Biochemist: Which surface of the target does this antibody Fv cover? The target is the sigma-B regulation protein RsbU, a phosphoserine phosphatase from Cohnella.

Target sequence, possibly a single domain: MSAPVTNDGYGGVSTVGRLLLMQDDLIQEADEAFCRLFGFTPHALTGIRFESILTRASQILYQLHFSPSLRLNGKVEEGRFTLKSGRAETVKIVVAAIAIQEGNEACYELLICQDR

Starting heavy and light chains: VH: EVKLVESGGGLVQPGGSLRLSCATSGFNFEDFYMAWVRQPPGKALEWLAFIRHELAGDTTDYSASVKGRFTISRDNSQSILYLQMNTLRAEDSATYYCARGKPFDNSMLYWGQGTLVTVSA VL: QVLMTQTPLSLPVSLGDQASISCRSSQSLDSEDFPPKLEWYLQKPGQSPKLLIYKVSERASGVPDRFSGSGSGTDFTLKISRVEAEDLGVYYCFQHSKSPPTFGGGTKLEIK

Co-folded model of the target and the binder:
Amino acid sequence: MSAPVTNDGYGGVSTVGRLLLMQDDLIQEADEAFCRLFGFTPHALTGIRFESILTRASQILYQLHFSPSLRLNGKVEEGRFTLKSGRAETVKIVVAAIAIQEGNEACYELLICQDR
Amino acid sequence: EVKLVESGGGLVQPGGSLRLSCATSGFNFEDFYMAWVRQPPGKALEWLAFIRHELAGDTTDYSASVKGRFTISRDNSQSILYLQMNTLRAEDSATYYCARGKPFDNSMLYWGQGTLVTVSA
Amino acid sequence: QVLMTQTPLSLPVSLGDQASISCRSSQSLDSEDFPPKLEWYLQKPGQSPKLLIYKVSERASGVPDRFSGSGSGTDFTLKISRVEAEDLGVYYCFQHSKSPPTFGGGTKLEIK
């Protein structure tokens, strides 16, 4: 059995997908692992809000707790949400996030895996 | 300020072992891929290994030249990256660098100063 | 394993010249939905490598716009529009589109 080709270019299978969010939580970029794990193409994600791929209950939790905590503390180690995948399935996810500075703009990097 | 500082290099006999450390600060260590790259004196850079972040279970990959002899590992509580080098050979003589990926795309944006390993009888 | 071949091995220049460095991969690095993970690093004498370009053509933060990267498939190029003294050193291309990641052999940019 051959090892799968990883989208991060380092071999193996990544179980963590990444999103880069700009102001107002717009998705600027999704990595190959995220797209593969959750059934998206990068074109389907670029320019939409991250909460738009969550269930309604998860959108509320994201906006009331996760997003404000990230803005205040620069980091959130764990949030649990339900994602609407690109395969038309709901998937429980665990999300960690950090605030990063890219040039003059603040960005958020989200690390996302399945909640098993 | 992101900082990476390698240590543990030195003179070692063929067949010997060394453990290199890379002390890190200024970022959430457990959230980033880390890598080791080496450079023999006067020669090209050679990628050796990387280790994934904590959420990915710290999984690893190696170049063929070191697989089975070297082990990359991380202490996420202390923010230290390691390279255990066993069965050292003369061709392992090099400066060893640790590197941290750029956010998101994992390009090696931050590099340590390097630590020299000399394998000589 | 993808072999990365850089030319020239040494590139003597005068300050203010344009410089062009080639990197050729033994396999195509193209992907349907994602840019090649092809990068350029500069290592100045006595220093650690520094990332200049990632994703073929994206400048890392703080890298002057006189550096530009281009290419696709198996052929990639780094250009420096006006060489300055701080640009001297060894340039490496690096790919991590295919496992395992591999560096090119380096190109030394030096004063005539």

Structural biologist: It covers the target's N-terminal loop around Asp8 and Tyr10, a patch including Leu19, Leu20 and Glu29 to Glu32, and a strand face around Ala96 and Leu111. Numbering is sequential along each chain. All structures and binding outcomes here are predictions, with no measurements behind them.

Biochemist: Gain, loss or no change from light Phe34 to His?

Structural biologist: A large predicted loss. In CDR-L1, Phe34 rests against target Asp31, Glu32, Cys35 and Pro42. With His, the complex cannot be modelled reliably. The smaller, more polar ring probably suits the Cys and Pro surface poorly.

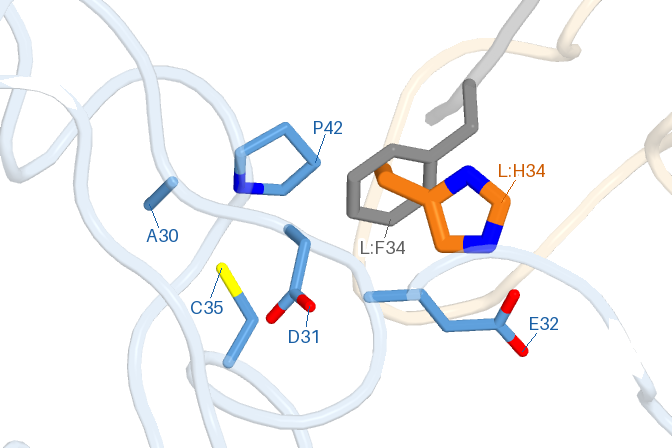
Light Phe34 to His near target Asp31, Glu32, Cys35 and Pro42, with the old side chain gray, the new one orange and target residues blue. These views use one predicted model apiece and draw its polar contacts as dashes; the description keeps to bonds found in a majority of the models.

Biochemist: Does heavy Phe104 to Lys leave binding better or worse?

Structural biologist: Worse, by prediction. This CDR-H3 ring lies across target Arg18 to Leu20 and Glu29 to Asp31, and the mutant has no dependable placement. Despite the nearby acids, a flexible, charged chain seems a poor substitute for a ring covering leucines.

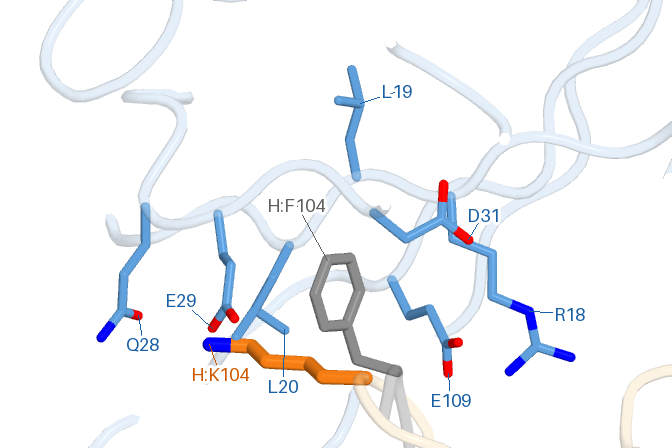
Heavy Phe104 to Lys, laid onto the earlier pose, near target Arg18, Leu19, Leu20, Glu29 and Asp31.

Biochemist: Will heavy Phe50 to Lys with heavy Lys102 to Ala engage the target more strongly?

Structural biologist: No, far less strongly in the prediction. Phe50 in CDR-H2 touches target Tyr10, while Lys102 in CDR-H3 has no consistent contact. The mutant's position is uncertain. Replacing Tyr10's aromatic neighbor with a charge is a plausible cause, but the mutations aren't separated.

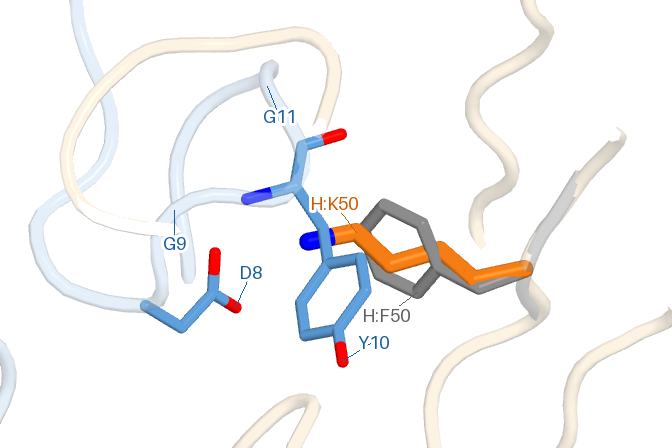
Heavy Phe50 to Lys, laid onto the earlier pose, near target Asp8 to Gly11.

Biochemist: Rank heavy Leu55 to Ile against the starting design.

Structural biologist: The mutant is predicted to bind much more strongly and becomes the current lead. Leu55 in CDR-H2 touches target Ala96 and Leu111. Ile keeps those and adds Lys75, Glu77 and Ile98, while heavy Arg52 gains a hydrogen bond to the target's Thr6 backbone. Branching closer to the backbone may fit this largely nonpolar face better.

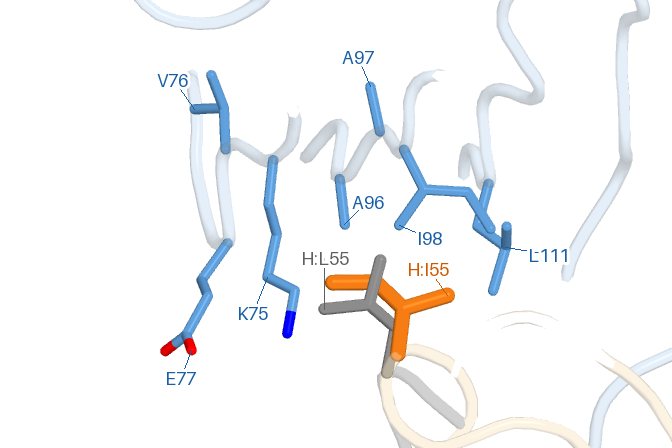
Heavy Leu55 to Ile, with the old binder laid onto the new pose, near target Lys75, Glu77, Ala96, Ile98 and Leu111.

Biochemist: Suppose heavy Asp58 becomes Glu. What happens to binding?

Structural biologist: Predicted binding stays put, so Asp stays. Neither acid holds a contact with the target from this CDR-H2 position. Heavy Arg52 loses its bond to target Thr6, apparently at little cost.

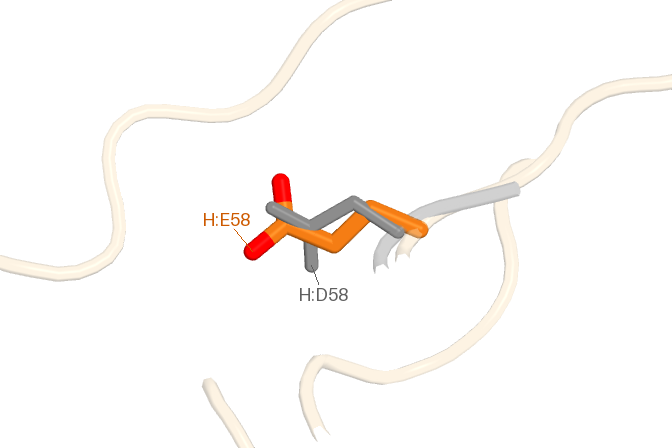
Heavy Asp58 to Glu, with no target residue close enough to draw.

Biochemist: Gain, loss or no change from heavy Ile55 to Phe with light Phe34 to Tyr?

Structural biologist: A large computed loss, with no trustworthy arrangement of the complex. Phe may crowd the face around target Ala96 and Ile98 where Ile sits, or Tyr's hydroxyl may disturb the fit by target Cys35 and Pro42. Either or both could be responsible.

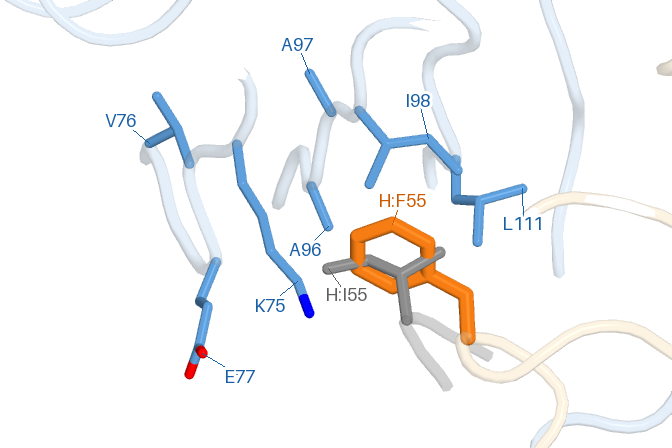
Heavy Ile55 to Phe near target Lys75, Glu77, Ala96, Ile98 and Leu111.

Biochemist: Tell me whether light Ser31 to Asn binds better or worse than the current lead.

Structural biologist: Much worse, as modelled. Ser31 in CDR-L1 hydrogen-bonds to target Glu32, and with Asn no convincing complex emerges. Asn can donate hydrogen bonds too, so its extra size or different geometry may be the problem.

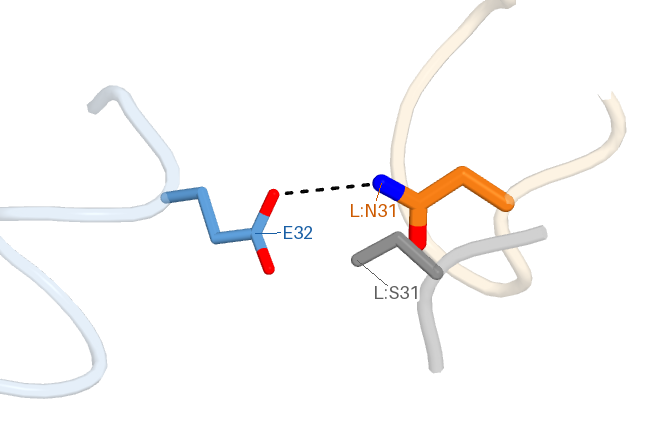
Light Ser31 to Asn near target Glu32.

Biochemist: Will light Ser31 to Pro with light Phe34 to Val strengthen binding?

Structural biologist: No, it is expected to weaken greatly, and the placement is again unreliable. Pro lacks the hydroxyl that bonds to target Glu32 and constrains the loop. Val offers less surface than Phe to target Cys35 and Pro42. Their shares of the loss are unknown.

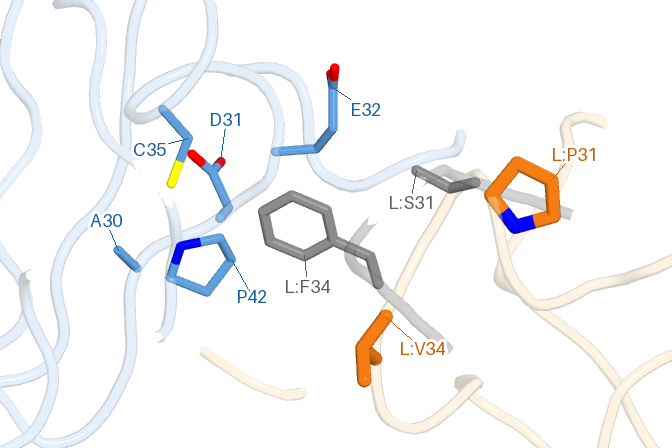
Light Ser31 to Pro and light Phe34 to Val near target Asp31, Glu32, Cys35 and Pro42.

Biochemist: Which binds more strongly, light Lys55 to Arg or the current lead?

Structural biologist: The current lead, by a wide predicted margin. Both side chains form a salt bridge from CDR-L2 to target Glu29. Heavy Phe104 loses target Glu109, but heavy Asp31 gains a bridge to target Lys75 and heavy Trp47 touches target Tyr10. These contacts don't explain so large a drop.

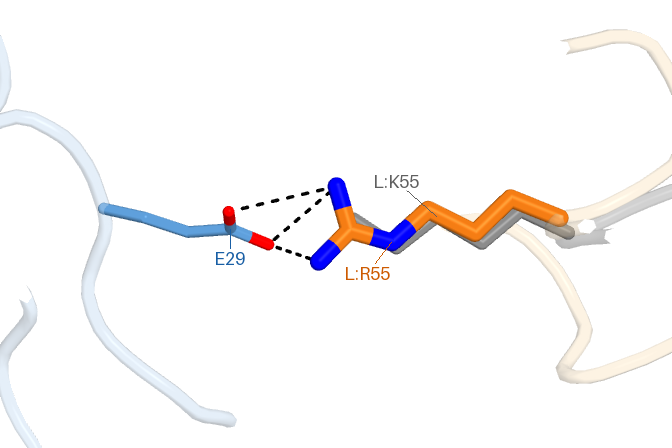
Light Lys55 to Arg near target Glu29.

Biochemist: What happens with heavy Glu54 to Lys and light His96 to Arg?

Structural biologist: Predicted binding increases, and both enter the current lead. In CDR-L3, Arg96 keeps the contact His makes with target Tyr10 and adds a hydrogen bond to the target's Asp8 backbone, plausibly through its longer reach. In CDR-H2, Lys54 gives up Glu's salt bridge to target Lys75, but heavy Glu30 and Asp31 take over that pairing. Heavy Phe104 loses target Asp31. Neither mutation can be credited alone.

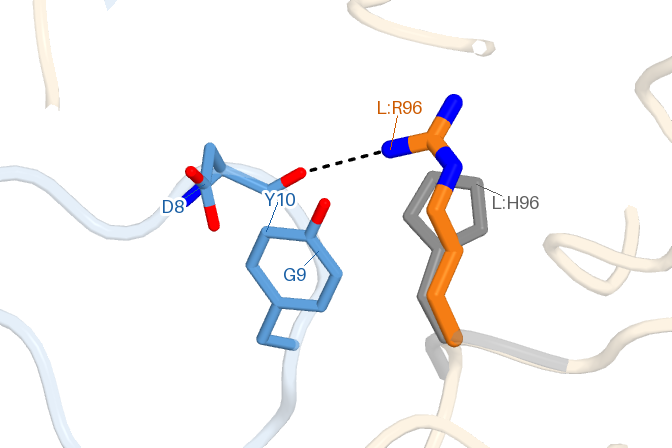
Light His96 to Arg near target Asp8, Gly9 and Tyr10.

Biochemist: Gain, loss or no change from heavy Thr59 to Trp with light Lys55 to Asn?

Structural biologist: A large modelled loss. Trp reaches target Ala3 from CDR-H2, where Thr has no stable contact. The shorter, neutral Asn drops the salt bridge to target Glu29. Heavy His53 also loses its hydrogen bond to target Glu109, and heavy Ile55 its contact with target Ala97. The missing bridge may matter, though Arg keeps it and also fares badly, and Trp could contribute.

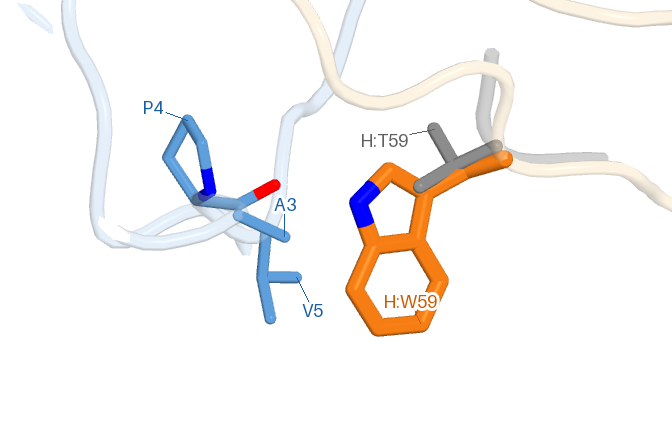
Heavy Thr59 to Trp near target Ala3, Pro4 and Val5.

Biochemist: Is heavy Lys54 to Ser better or worse?

Structural biologist: Neither; predicted binding is about equal, and Lys stays. Lys has no lasting contact and Ser only grazes target Lys75. That suggests a positive charge here adds little.

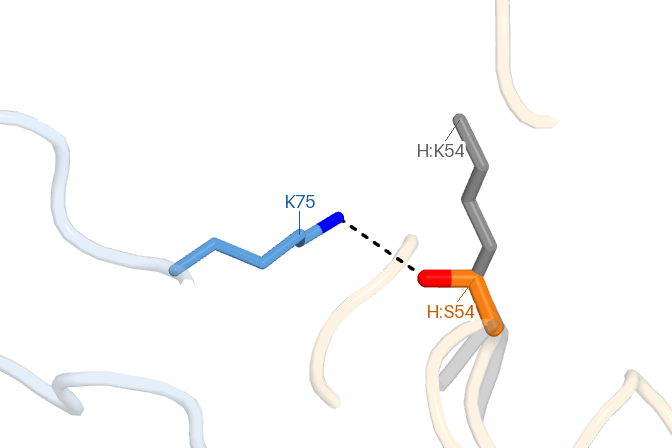
Heavy Lys54 to Ser near target Lys75.

Biochemist: Will heavy Asp31 to Thr with heavy Gly101 to Ala engage the target more strongly?

Structural biologist: Yes, in the prediction, and both join the current lead. In CDR-H1, Thr31 keeps Asp's contact with target Ile98, which its methyl group may suit. The salt bridges from heavy Asp31 and Glu30 to target Lys75 disappear, as do contacts from heavy His53 and Ile55 to target Leu111. Like Gly, Ala101 has no regular target contact, but it could stiffen CDR-H3. Elsewhere, heavy Asp61 meets target Tyr10, and light Gln27 and Lys98 meet target Ala3 and Val5, respectively. Which mutation drives the gain is unresolved.

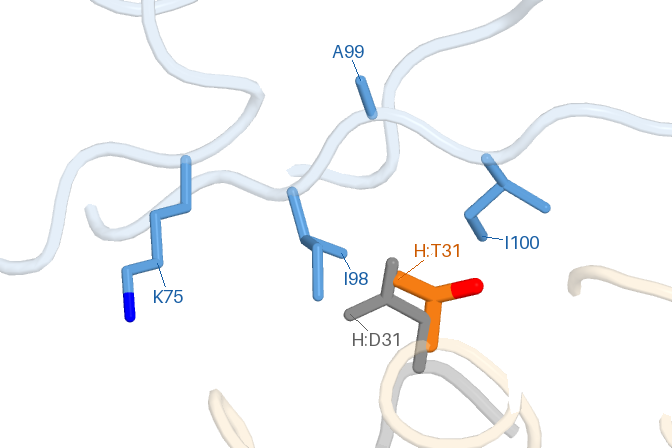
Heavy Asp31 to Thr near target Lys75, Ile98, Ala99 and Ile100.

Biochemist: Rank heavy Thr31 to Trp with heavy Tyr33 to Phe against the current lead.

Structural biologist: The current lead is predicted to bind more strongly. Trp keeps target Ile98 and adds Lys75. Tyr33 brushes target Asp8, Arg18 and Glu109, whereas Phe brushes only Asp8. Heavy His53 trades its hydrogen bond to target Glu109 for contact with Leu111, light Lys98 bonds to target Ser2, and heavy Phe32 loses target Ile100. Added bulk or the missing hydroxyl may unsettle CDR-H1.

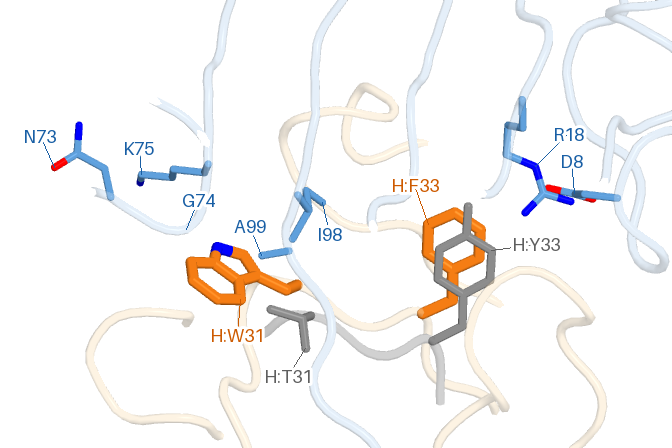
Heavy Thr31 to Trp and heavy Tyr33 to Phe near target Asp8, Arg18, Lys75 and Ile98.

Biochemist: And if heavy Ile55 becomes Val?

Structural biologist: Expected binding stays about the same, so Ile remains. Both touch target Lys75, Ala96 and Ile98, supporting the idea that their shared branching matters. New hydrogen bonds, from heavy Tyr33 to target Glu109 and light Lys98 to target Ser2, bring no clear benefit.

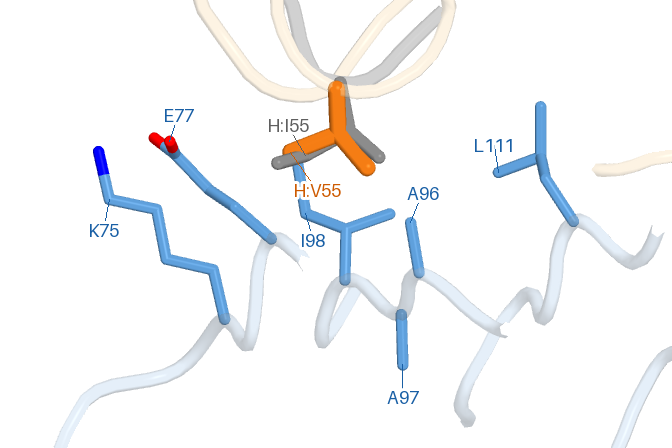
Heavy Ile55 to Val near target Lys75, Ala96 and Ile98.

Biochemist: Which design comes out best overall?

Structural biologist: The one carrying heavy Asp31 to Thr, Glu54 to Lys, Leu55 to Ile and Gly101 to Ala, plus light His96 to Arg. It is predicted to bind far better than the start, with a confidently modelled interface.

Its sequences are: VH: EVKLVESGGGLVQPGGSLRLSCATSGFNFETFYMAWVRQPPGKALEWLAFIRHKIAGDTTDYSASVKGRFTISRDNSQSILYLQMNTLRAEDSATYYCARAKPFDNSMLYWGQGTLVTVSA VL: QVLMTQTPLSLPVSLGDQASISCRSSQSLDSEDFPPKLEWYLQKPGQSPKLLIYKVSERASGVPDRFSGSGSGTDFTLKISRVEAEDLGVYYCFQRSKSPPTFGGGTKLEIK

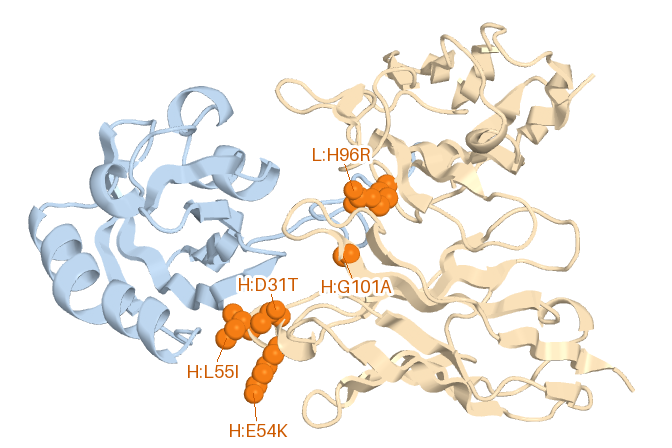
The whole final complex, with the target pale blue, the binder pale orange and side chains that differ from the start as orange spheres.

Biochemist: So what does this target want from a binder?

Structural biologist: The predictions favor aromatic rings at heavy 104, over target Leu19 and Leu20, and light 34, against target Cys35 and Pro42. They favor Ile or Val at heavy 55 by target Ala96 and Ile98, a small Ser at light 31 for target Glu32, and Lys at light 55 for target Glu29.

In the best model, heavy Trp47 and Phe50 and light Arg96 and Pro101 surround target Tyr10, while heavy Arg52 pairs with target Asp8. Light Arg96 and heavy Thr31 and Ala101 are favored only as parts of paired mutations. Heavy 54 and 58 appear tolerant, and salt bridges to target Lys75 look dispensable.

The predictions argue against putting polar or charged residues in place of the contacting phenylalanines, and against assuming that Ser to Asn or Lys to Arg is harmless at a contact.